# Designing an antibody Fv against a Riemerella DUF6630 protein

The target is a DUF6630 family protein from Riemerella anatipestifer, or possibly one domain of it.

Target sequence: MHNGLTFNSDWKVDYDDLSQFISEEIQQEFTIKDKEMWQIAEKIEKESDFTMLNIDTQMDSYSLFICEKSEKERILEIARKLDFPIEAHF

Starting Fv: VH: EVQLVESGGGLVQPGGSLRLSCAASGFNINYFIMHWVRQAPGKGLEWVASILTKRGTTYYADSVKGRFTISADTSKNTAYLQMNSLRAEDTAVYYCARTPWFPGFKDYPLDYWGQGTLVTVSS VL: DIQMTQSPSSLSASVGDRVTITCRASQSISNYLAWYQQKPGKAPKLLIYSASKLESGVPSRFSGSRSGTDFTLTISSLQPEDFATYYCQQGYSLPLTFGQGTKVEIK

Predicted starting complex, target first:
Amino acid sequence: MHNGLTFNSDWKVDYDDLSQFISEEIQQEFTIKDKEMWQIAEKIEKESDFTMLNIDTQMDSYSLFICEKSEKERILEIARKLDFPIEAHF
Amino acid sequence: EVQLVESGGGLVQPGGSLRLSCAASGFNINYFIMHWVRQAPGKGLEWVASILTKRGTTYYADSVKGRFTISADTSKNTAYLQMNSLRAEDTAVYYCARTPWFPGFKDYPLDYWGQGTLVTVSS
Amino acid sequence: DIQMTQSPSSLSASVGDRVTITCRASQSISNYLAWYQQKPGKAPKLLIYSASKLESGVPSRFSGSRSGTDFTLTISSLQPEDFATYYCQQGYSLPLTFGQGTKVEIK
């Protein structure tokens, strides 16, 4: 079960659950065809006004969240300032 | 170019109501926690209320629970404080402030503050 | 609720002096401690976050440190623009709580 703020998973991602999480966050149906996270993130950006970012767990796992594309750079800048490990390429 | 501008303060009788506004510019409040912090004349700082804007989750100091309501309108990039049943001890300058919010981020640094709006509750 | 006990409540100092202000938390708050400067008639301004990290644009003469539940703001060489009231604030949990403030006055 994911919370409404992040999608948390080990390396064995349930892609139906991830697809539901993405669809709810971007408010449109989103279908996962590719299973590399960077490809999924790229598709989100191409098909919506959103992007997907990862909180680096420093483990073999994911903590993913969705934000508006227009806020991506500001979020990354603030996270870097605060030493909070958000990454756009994962 | 981050700015927070409070408005809506003024003189009101005990038991009265006021609505404060905090107009934000240079950032999207949906990605922040917005706070109200007050300072009675000659006194220190007191946290009043917070809203996690993205989820609408609200938190209140015990001294204002049931009387004050914090809200946000992301389409106007503005936070509000509805103050009801006002008392003399609510007299203060009311500041809005922000905290950057990320899932799992646990600290509450108030990195930008508005200049405040004065609320005076007096007979 | 977490009580923040700040001391001293006021101090007098000369330009060039080293100034130290302390704040004690009533329980562990990790590094979740901020310091603010407030000048008369103005809003507080963030100086230090995460106990020891300097906010952008804040002069390097300001520093913060932690020892357990004791936190210190240091101004290494006081300047004329540093005469103000200083507050600590814990960011560990709601309700957010502030120290009572320290007024730094010209001697």
């Amino acid at each position: 079960m994911h919370n409404g703020l992040t999608f948390n998973s080990d390396w064995k991602v349930d892609y139906d659950d991830l697809s539901q999480f993405i669809s709810e966050e971007i408010q449109q149906e989103f279908t996962i065809k590719d299973k590399e996270m960077w490809q999924i993130a790229e598709k989100i950006e191409k098909e919506s006004d959103f992007t997907m970012l990862n909180i680096d767990t420093q483990m073999d796992s994911y903590s993913l969240f969705i934000c508006e594309k227009s806020e991506k750079e500001r979020i990354l800048e603030i996270a870097r300032k605060l030493d909070f490990p958000i990454e756009a390429h994962f | 170019e981050v700015q927070l501008v409070e408005s809506g303060g003024g003189l009101v009788q005990p038991g009265g109501s006021l609505r404060l506004s905090c107009a934000a510019s240079g950032f999207n409040i949906n990605y922040f926690i917005m706070h109200w912090v007050r300072q009675a004349p000659g006194k220190g700082l007191e946290w009043v209320a917070s809203i996690l804007t993205k989820r609408g989750t609200t938190y209140y100091a015990d001294s204002v629970k049931g009387r004050f309501t914090i809200s946000a309108d992301t389409s106007k990039n503005t936070a509000y404080l509805q103050m009801n049943s006002l008392r003399a001890e609510d007299t203060a300058v009311y500041y809005c402030a922000r905290t950057p919010w990320f899932p799992g981020f646990k600290d509450y640094p108030l990195d930008y503050w508005g200049q405040g709006t004065l609320v005076t509750v007096s007979s | 609720d977490i009580q923040m006990t700040q001391s001293p409540s006021s101090l007098s100092a000369s330009v060039g002096d080293r100034v130290t202000i302390t704040c004690r938390a009533s329980q562990s708050i990790s590094n979740y401690l901020a310091w603010y400067q407030q000048k008369p008639g103005k809003a507080p301004k963030l100086l230090i976050y995460s106990a020891s990290k300097l906010e952008s644009g804040v002069p390097s003469r300001f520093s913060g440190s932690r020892s357990g539940t004791d936190f210190t703001l240091t101004i290494s060489s006081l300047q004329p623009e540093d005469f103000a009231t200083y507050y600590c604030q814990q960011g560990y949990s709601l309700p957010l709580t502030f120290g009572q403030g320290t007024k730094v006055e010209i001697k």

The site centers on a helix bearing Glu71, Arg74, Ile75, Ile78, Lys81 and Leu82, with Phe65, Phe84, Ile86 and the N-terminal loop nearby. Target residues carry no prefix, while H: and L: mark the binder's heavy and light chains, each numbered sequentially. Each variant is built on and compared with the template, the best design so far. All structures and binding effects are computed estimates, untested by experiment.

## 1. H:P103F and H:G104K

In CDR-H3, H:Pro103 rests against Thr6 and Phe65, and H:Gly104 grazes Phe84. The bottom line is poorer predicted binding, so the template stays. The variant cannot be placed reliably. Proline and glycine often shape turns, so replacing both may distort the loop.

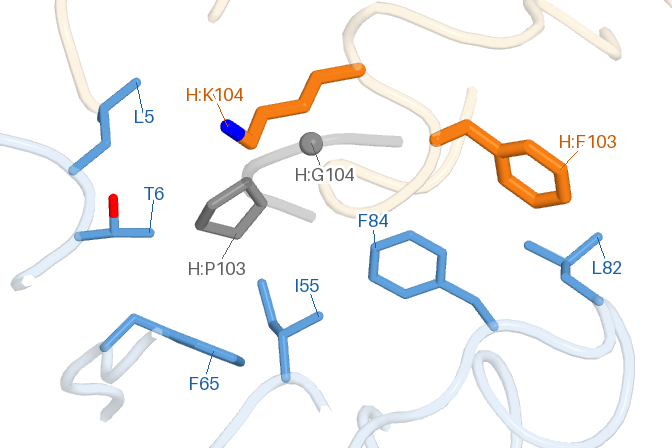
H:P103F and H:G104K overlaid near Thr6, Phe65 and Phe84, with old side chains gray, new ones orange and target residues blue. In every panel, a dashed line is a polar contact in that particular model; only those that persist from model to model count as bonds in the text.

## 2. H:P103A, H:F105Y and L:P95L

H:Pro103 contacts Thr6 and Phe65, H:Phe105 lies against Leu82 and Phe84, and L:Pro95 has no steady target contact. With these substitutions, the complex is expected to be much less stable, and they are dropped. No dependable pose emerges. Lost proline rigidity or a hydroxyl among nonpolar groups could be responsible.

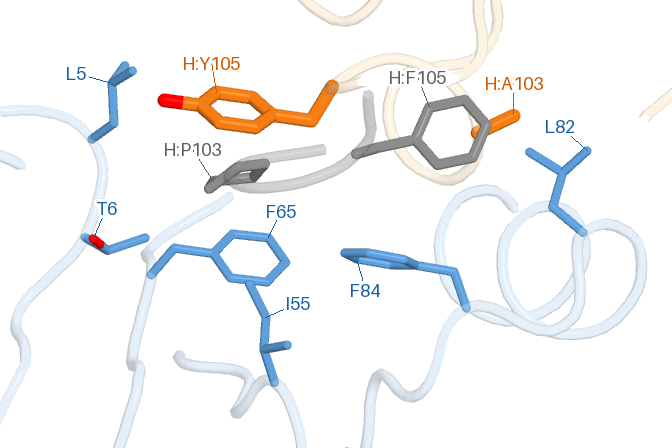
H:P103A and H:F105Y overlaid near Phe65, Leu82 and Phe84.

## 3. H:N30R, H:F32L and L:L54Y

H:Phe32 leans on Ile78, while H:Asn30 and L:Leu54 make no lasting contact. Predicted affinity improves, and this variant becomes the template.

The pose shifts. H:Arg30 brushes Gln27, H:Leu32 brushes Glu71, and the L:Tyr54 backbone hydrogen-bonds to Lys81. H:Arg98 gains a salt bridge with Glu71, while H:Tyr31 gives up its Glu68 hydrogen bonds and reaches Phe50. The gain may come from this overall reseating.

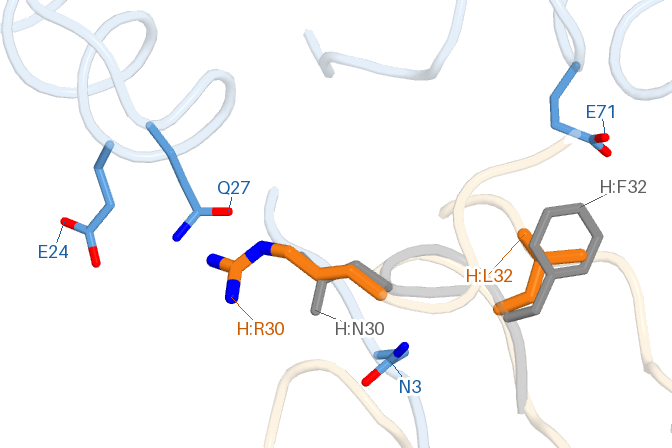
H:F32L and H:N30R near Gln27 and Glu71, with the old binder overlaid on the new pose.

## 4. H:L52A and H:F102L

H:Leu52 touches Met1 and His2, and H:Phe102 nestles among Phe65, Ile75, Ile78, Ala79, Phe84 and Ile86. The variant is predicted to bind far less avidly than the template and is discarded. Its placement is uncertain. Both side chains shrink, and leucine may underfill the hydrophobic pocket.

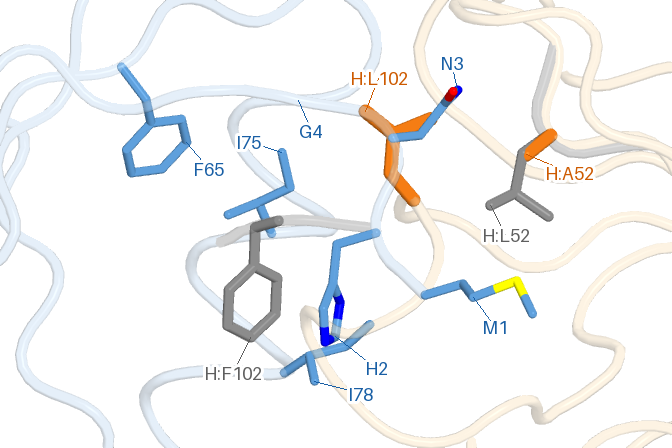
H:F102L and H:L52A overlaid near His2, Phe65, Ile75 and Ile78.

## 5. H:K106R and L:Y49A

H:Lys106 grazes His2, and the framework residue L:Tyr49 covers Ile78. The modeled variant engages the target much less strongly, so the template stands. No clear binding mode is found. Since arginine preserves the charge, losing the tyrosine ring seems the likelier cause.

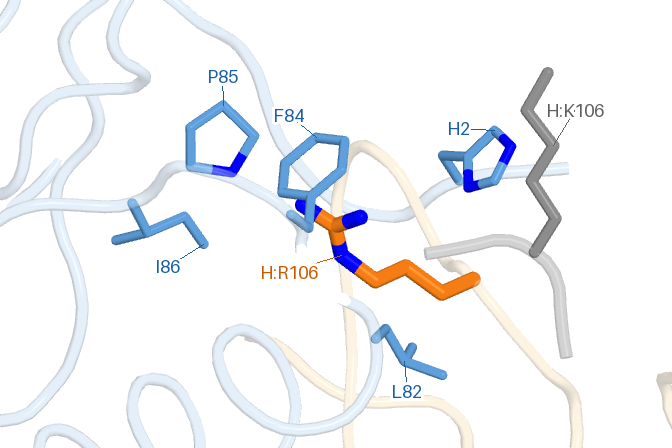
H:K106R overlaid near His2, Leu82 and Phe84.

## 6. H:W101N and L:E55Q

H:Trp101 hydrogen-bonds to His2 and lies along His2, Asn3 and Gly4. L:Glu55 pairs with Arg74 but sits near the like-charged Glu77. Predicted binding deteriorates sharply, and neither substitution is kept. The pose is unresolved. Any relief of repulsion is presumably outweighed by losing the indole, the salt bridge or both.

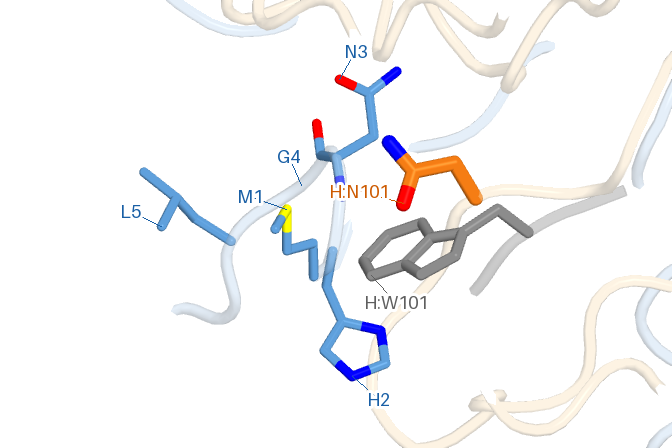
H:W101N overlaid near His2, Asn3 and Gly4.

## 7. H:R30I, H:Y31K and H:R55N

H:Arg30 brushes Gln27 and H:Arg55 brushes Asn3. H:Tyr31 hydrogen-bonds to the Glu25 backbone and contacts Phe50 and Glu68. On balance, predicted binding is about the same, and the template is retained.

H:Ile30 meets Gln27 and Phe50. H:Lys31 keeps the backbone bond, forms a salt bridge with Glu25 and lies against Phe50 and Ile66. H:Asn55 remains marginal. The gains may be offset by H:Trp101 losing its His2 hydrogen bond.

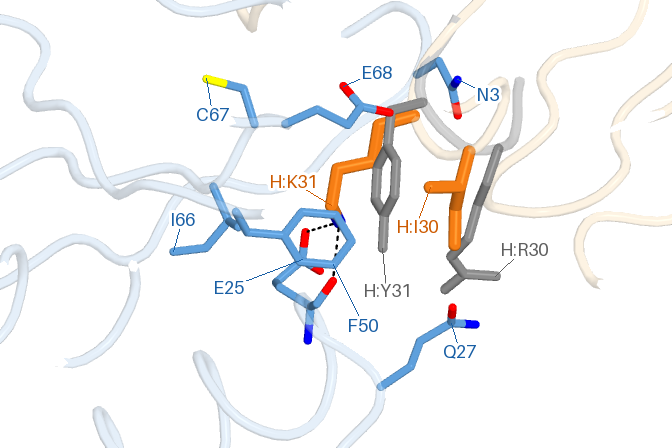
H:Y31K and H:R30I near Glu25, Gln27, Phe50 and Ile66.

## 8. H:K54E, H:R55Y and H:P103F

H:Lys54 touches Asn3 and pairs with Glu25, H:Arg55 skims Asn3, and H:Pro103 meets Thr6 and Phe65. The complex is expected to be far less stable, so the variant is set aside. It has no trustworthy pose. Glutamate would plausibly repel Glu25, and the proline is lost too.

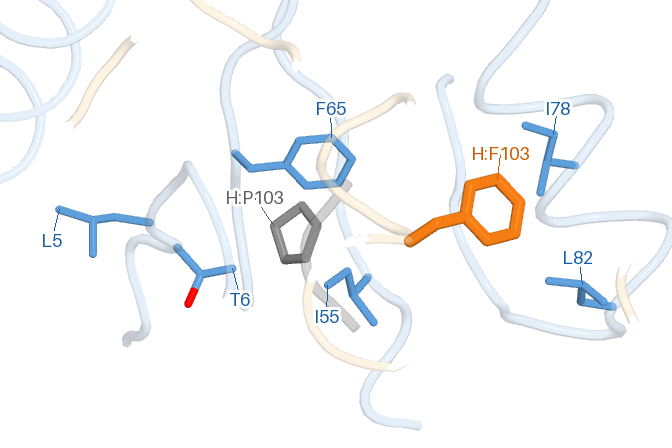
H:P103F overlaid near Thr6 and Phe65.

## 9. H:N28S, H:K54R and H:F105R

H:Asn28 hydrogen-bonds to Glu68, and H:Lys54 pairs with Glu25. H:Phe105 covers Ile78 and Leu82, its backbone bonding to His2. Predicted affinity weakens greatly, and the template is unchanged. The model settles on no clear complex. A charge placed against Ile78 and Leu82 is a plausible cause.

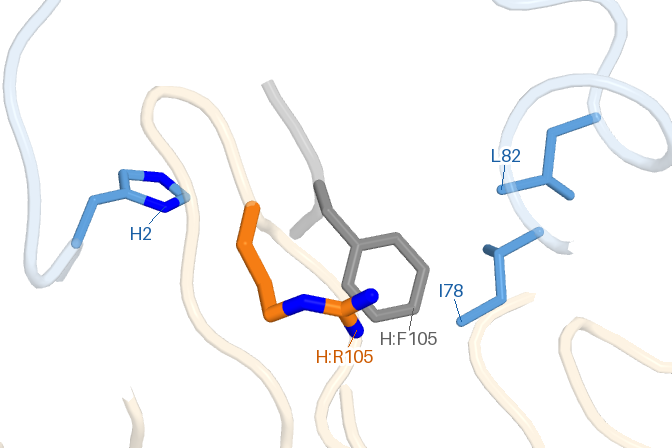
H:F105R overlaid near His2, Ile78 and Leu82.

## 10. H:G104S, H:F105W and L:S56I

H:Gly104 skims Phe84, H:Phe105 sits on Ile78 and Leu82, and L:Ser56 lightly touches Glu77 and Lys81. This variant is expected to bind much less avidly and is not kept. Its orientation is undetermined. All three residues grow, which may crowd a close fit.

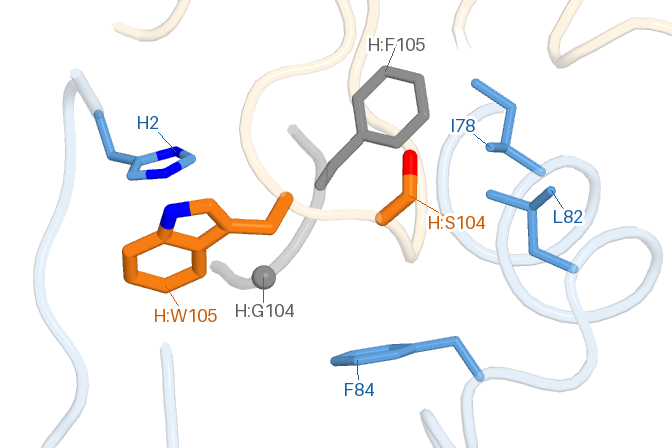
H:F105W and H:G104S overlaid near Ile78, Leu82 and Phe84.

## 11. H:N28G and H:K54R

H:Asn28 hydrogen-bonds to Glu68, while H:Lys54 contacts Asn3 and pairs with Glu25. The modeled variant engages the target more strongly and becomes the template.

H:Gly28 only grazes Glu68 and Ser70. H:Arg54 keeps the salt bridge and rests on Leu5. H:Arg30 gains Phe50 contact and a hydrogen bond to the Glu25 backbone, although H:Trp101 loses His2. Glycine may let CDR-H1 settle closer, but neither substitution is tested alone. H:K54R also appears in variant 9, pointing suspicion at its companions there.

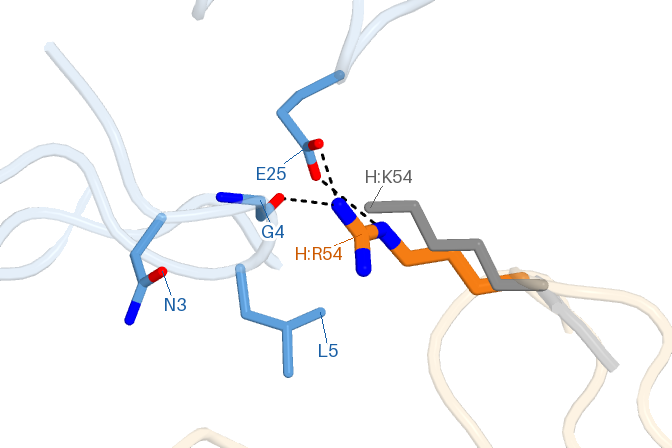
H:K54R near Asn3, Leu5 and Glu25.

## 12. H:R30N, H:R54Y and H:P103I

H:Arg30 hydrogen-bonds to Gln27 and the Glu25 backbone and touches Phe50. H:Arg54 pairs with Glu25, and H:Pro103 contacts Thr6 and Phe65. Computed binding falls steeply, so the template stays. No convincing arrangement appears. The variant removes both arginines facing Glu25 along with the proline, and any of these losses could matter.

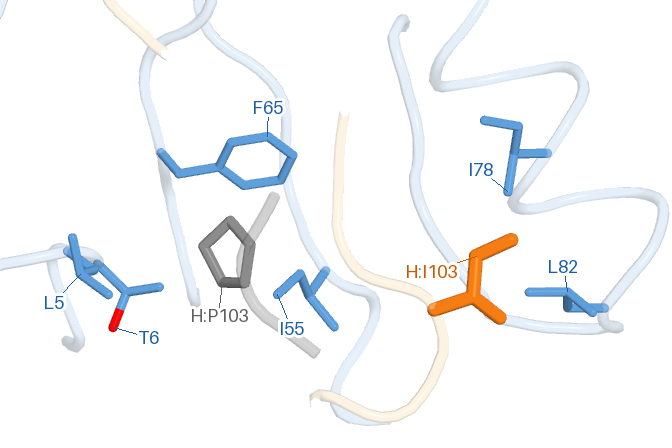
H:P103I overlaid near Thr6 and Phe65.

## 13. H:I33V and H:R55P

H:Ile33 has no steady target contact, and H:Arg55 just reaches Leu5. The net result is improved predicted binding, and both substitutions enter the template. Neither new residue touches the target consistently, so contacts do not explain the gain. Proline might stiffen CDR-H2 beside H:Arg54.

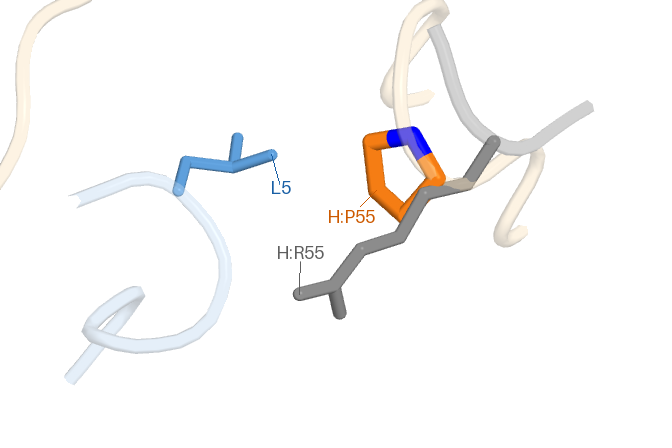
H:R55P near Leu5.

## 14. H:R30H, H:Y31W and H:P100Y

H:Arg30 bonds to Glu25 and Gln27. H:Tyr31 bonds to Glu25 and lies against Phe50, Ile66 and Cys67, while H:Pro100 rests on Ile78. The complex is predicted to be much less stable, and the variant is dropped. The pose is unreliable. The new rings may break the Glu25 hydrogen bonds or crowd the helix.

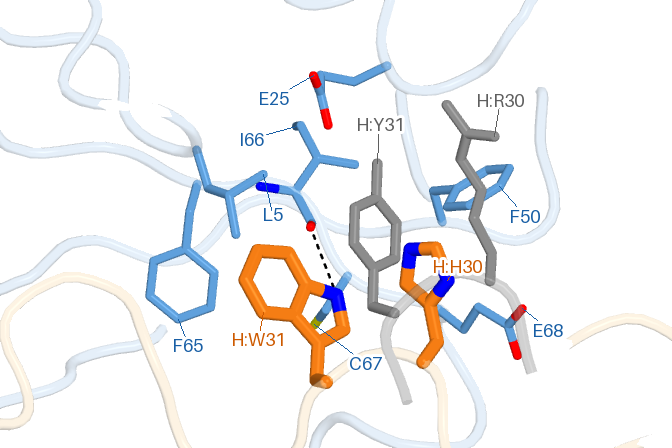
H:Y31W and H:R30H near Glu25, Phe50, Ile66 and Cys67.

## 15. H:I29L, H:R30E and H:G104D

H:Ile29 grazes Glu68, H:Arg30 bonds to Glu25 and Gln27, and H:Gly104 skims Phe84. Expected affinity drops markedly, leaving the template in place. No credible placement emerges. Glutamate near Glu24 and Glu25 would likely be repelled, and aspartate is a poor match for Phe84.

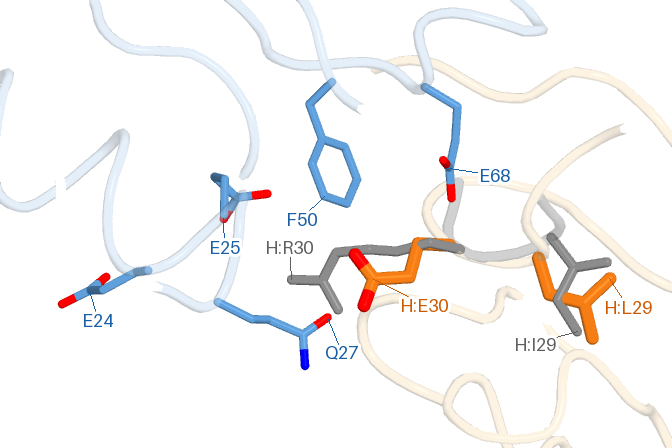
H:R30E and H:I29L overlaid near Glu24, Glu25 and Glu68.

## 16. H:R54K, H:P100H and L:S50Y

H:Arg54 contacts Leu5 and pairs with Glu25, H:Pro100 rests on Ile78, and L:Ser50 brushes Leu82. The variant is predicted to bind far less avidly and is not adopted.

H:Lys54 keeps both contacts. H:His100 hydrogen-bonds to Glu71 and touches Arg74 and Ile78, and L:Tyr50 lies against Leu82. However, H:Leu32 loses Glu71, L:Tyr49 loses Ile78, and L:Lys53 loses its bond to the Lys81 backbone. The larger side chains may displace their neighbors from the helix.

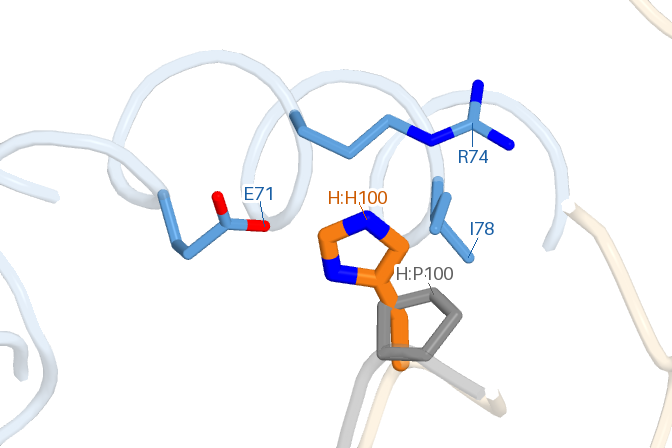
H:P100H near Glu71, Arg74 and Ile78.

## The final design

The best design is variant 13, carrying H:N28G, H:N30R, H:F32L, H:I33V, H:K54R, H:R55P and L:L54Y. It is predicted to bind far better than the start, with a confidently modeled interface.

Final Fv: VH: EVQLVESGGGLVQPGGSLRLSCAASGFGIRYLVMHWVRQAPGKGLEWVASILTRPGTTYYADSVKGRFTISADTSKNTAYLQMNSLRAEDTAVYYCARTPWFPGFKDYPLDYWGQGTLVTVSS VL: DIQMTQSPSSLSASVGDRVTITCRASQSISNYLAWYQQKPGKAPKLLIYSASKYESGVPSRFSGSRSGTDFTLTISSLQPEDFATYYCQQGYSLPLTFGQGTKVEIK

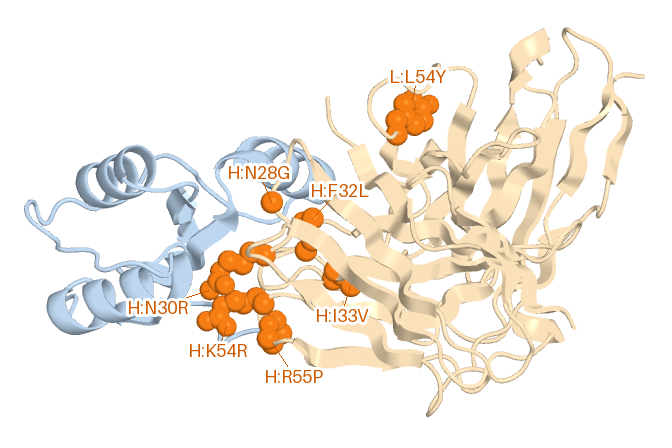
The final complex, with the target pale blue, the binder pale orange and side chains that differ from the start as orange spheres.

## What the target wants

The predictions favor a nonpolar CDR-H3. H:Phe102 fills the pocket formed by Phe65, Ile75, Ile78, Phe84 and Ile86. H:Phe105 covers Ile78 and Leu82, and H:Trp101 lies against His2 and Leu5. Compact residues appear to suit the positions between and beside them: H:Pro100, H:Pro103 and H:Gly104.

Around Glu25, the models favor positive charge and hydrogen-bond donors, supplied by H:Arg30, H:Tyr31 and H:Arg54, with some latitude at H:30 and H:31. Along the helix, H:Arg98 pairs with Glu71, and H:Asp111 and L:Glu55 pair with Arg74. L:Tyr49 covers Ile78, while L:Lys53 and the L:Tyr54 backbone hold Lys81.

The predictions disfavor acidic residues near Glu25, charges against the hydrophobic patch, smaller replacements for the aromatic anchors and added bulk in CDR-H3. Every variant altering H:100 through H:106 has weaker predicted binding, whereas the gains come from changes in CDR-H1, CDR-H2 and CDR-L2. Because substitutions always come in groups, each single-position preference remains an inference.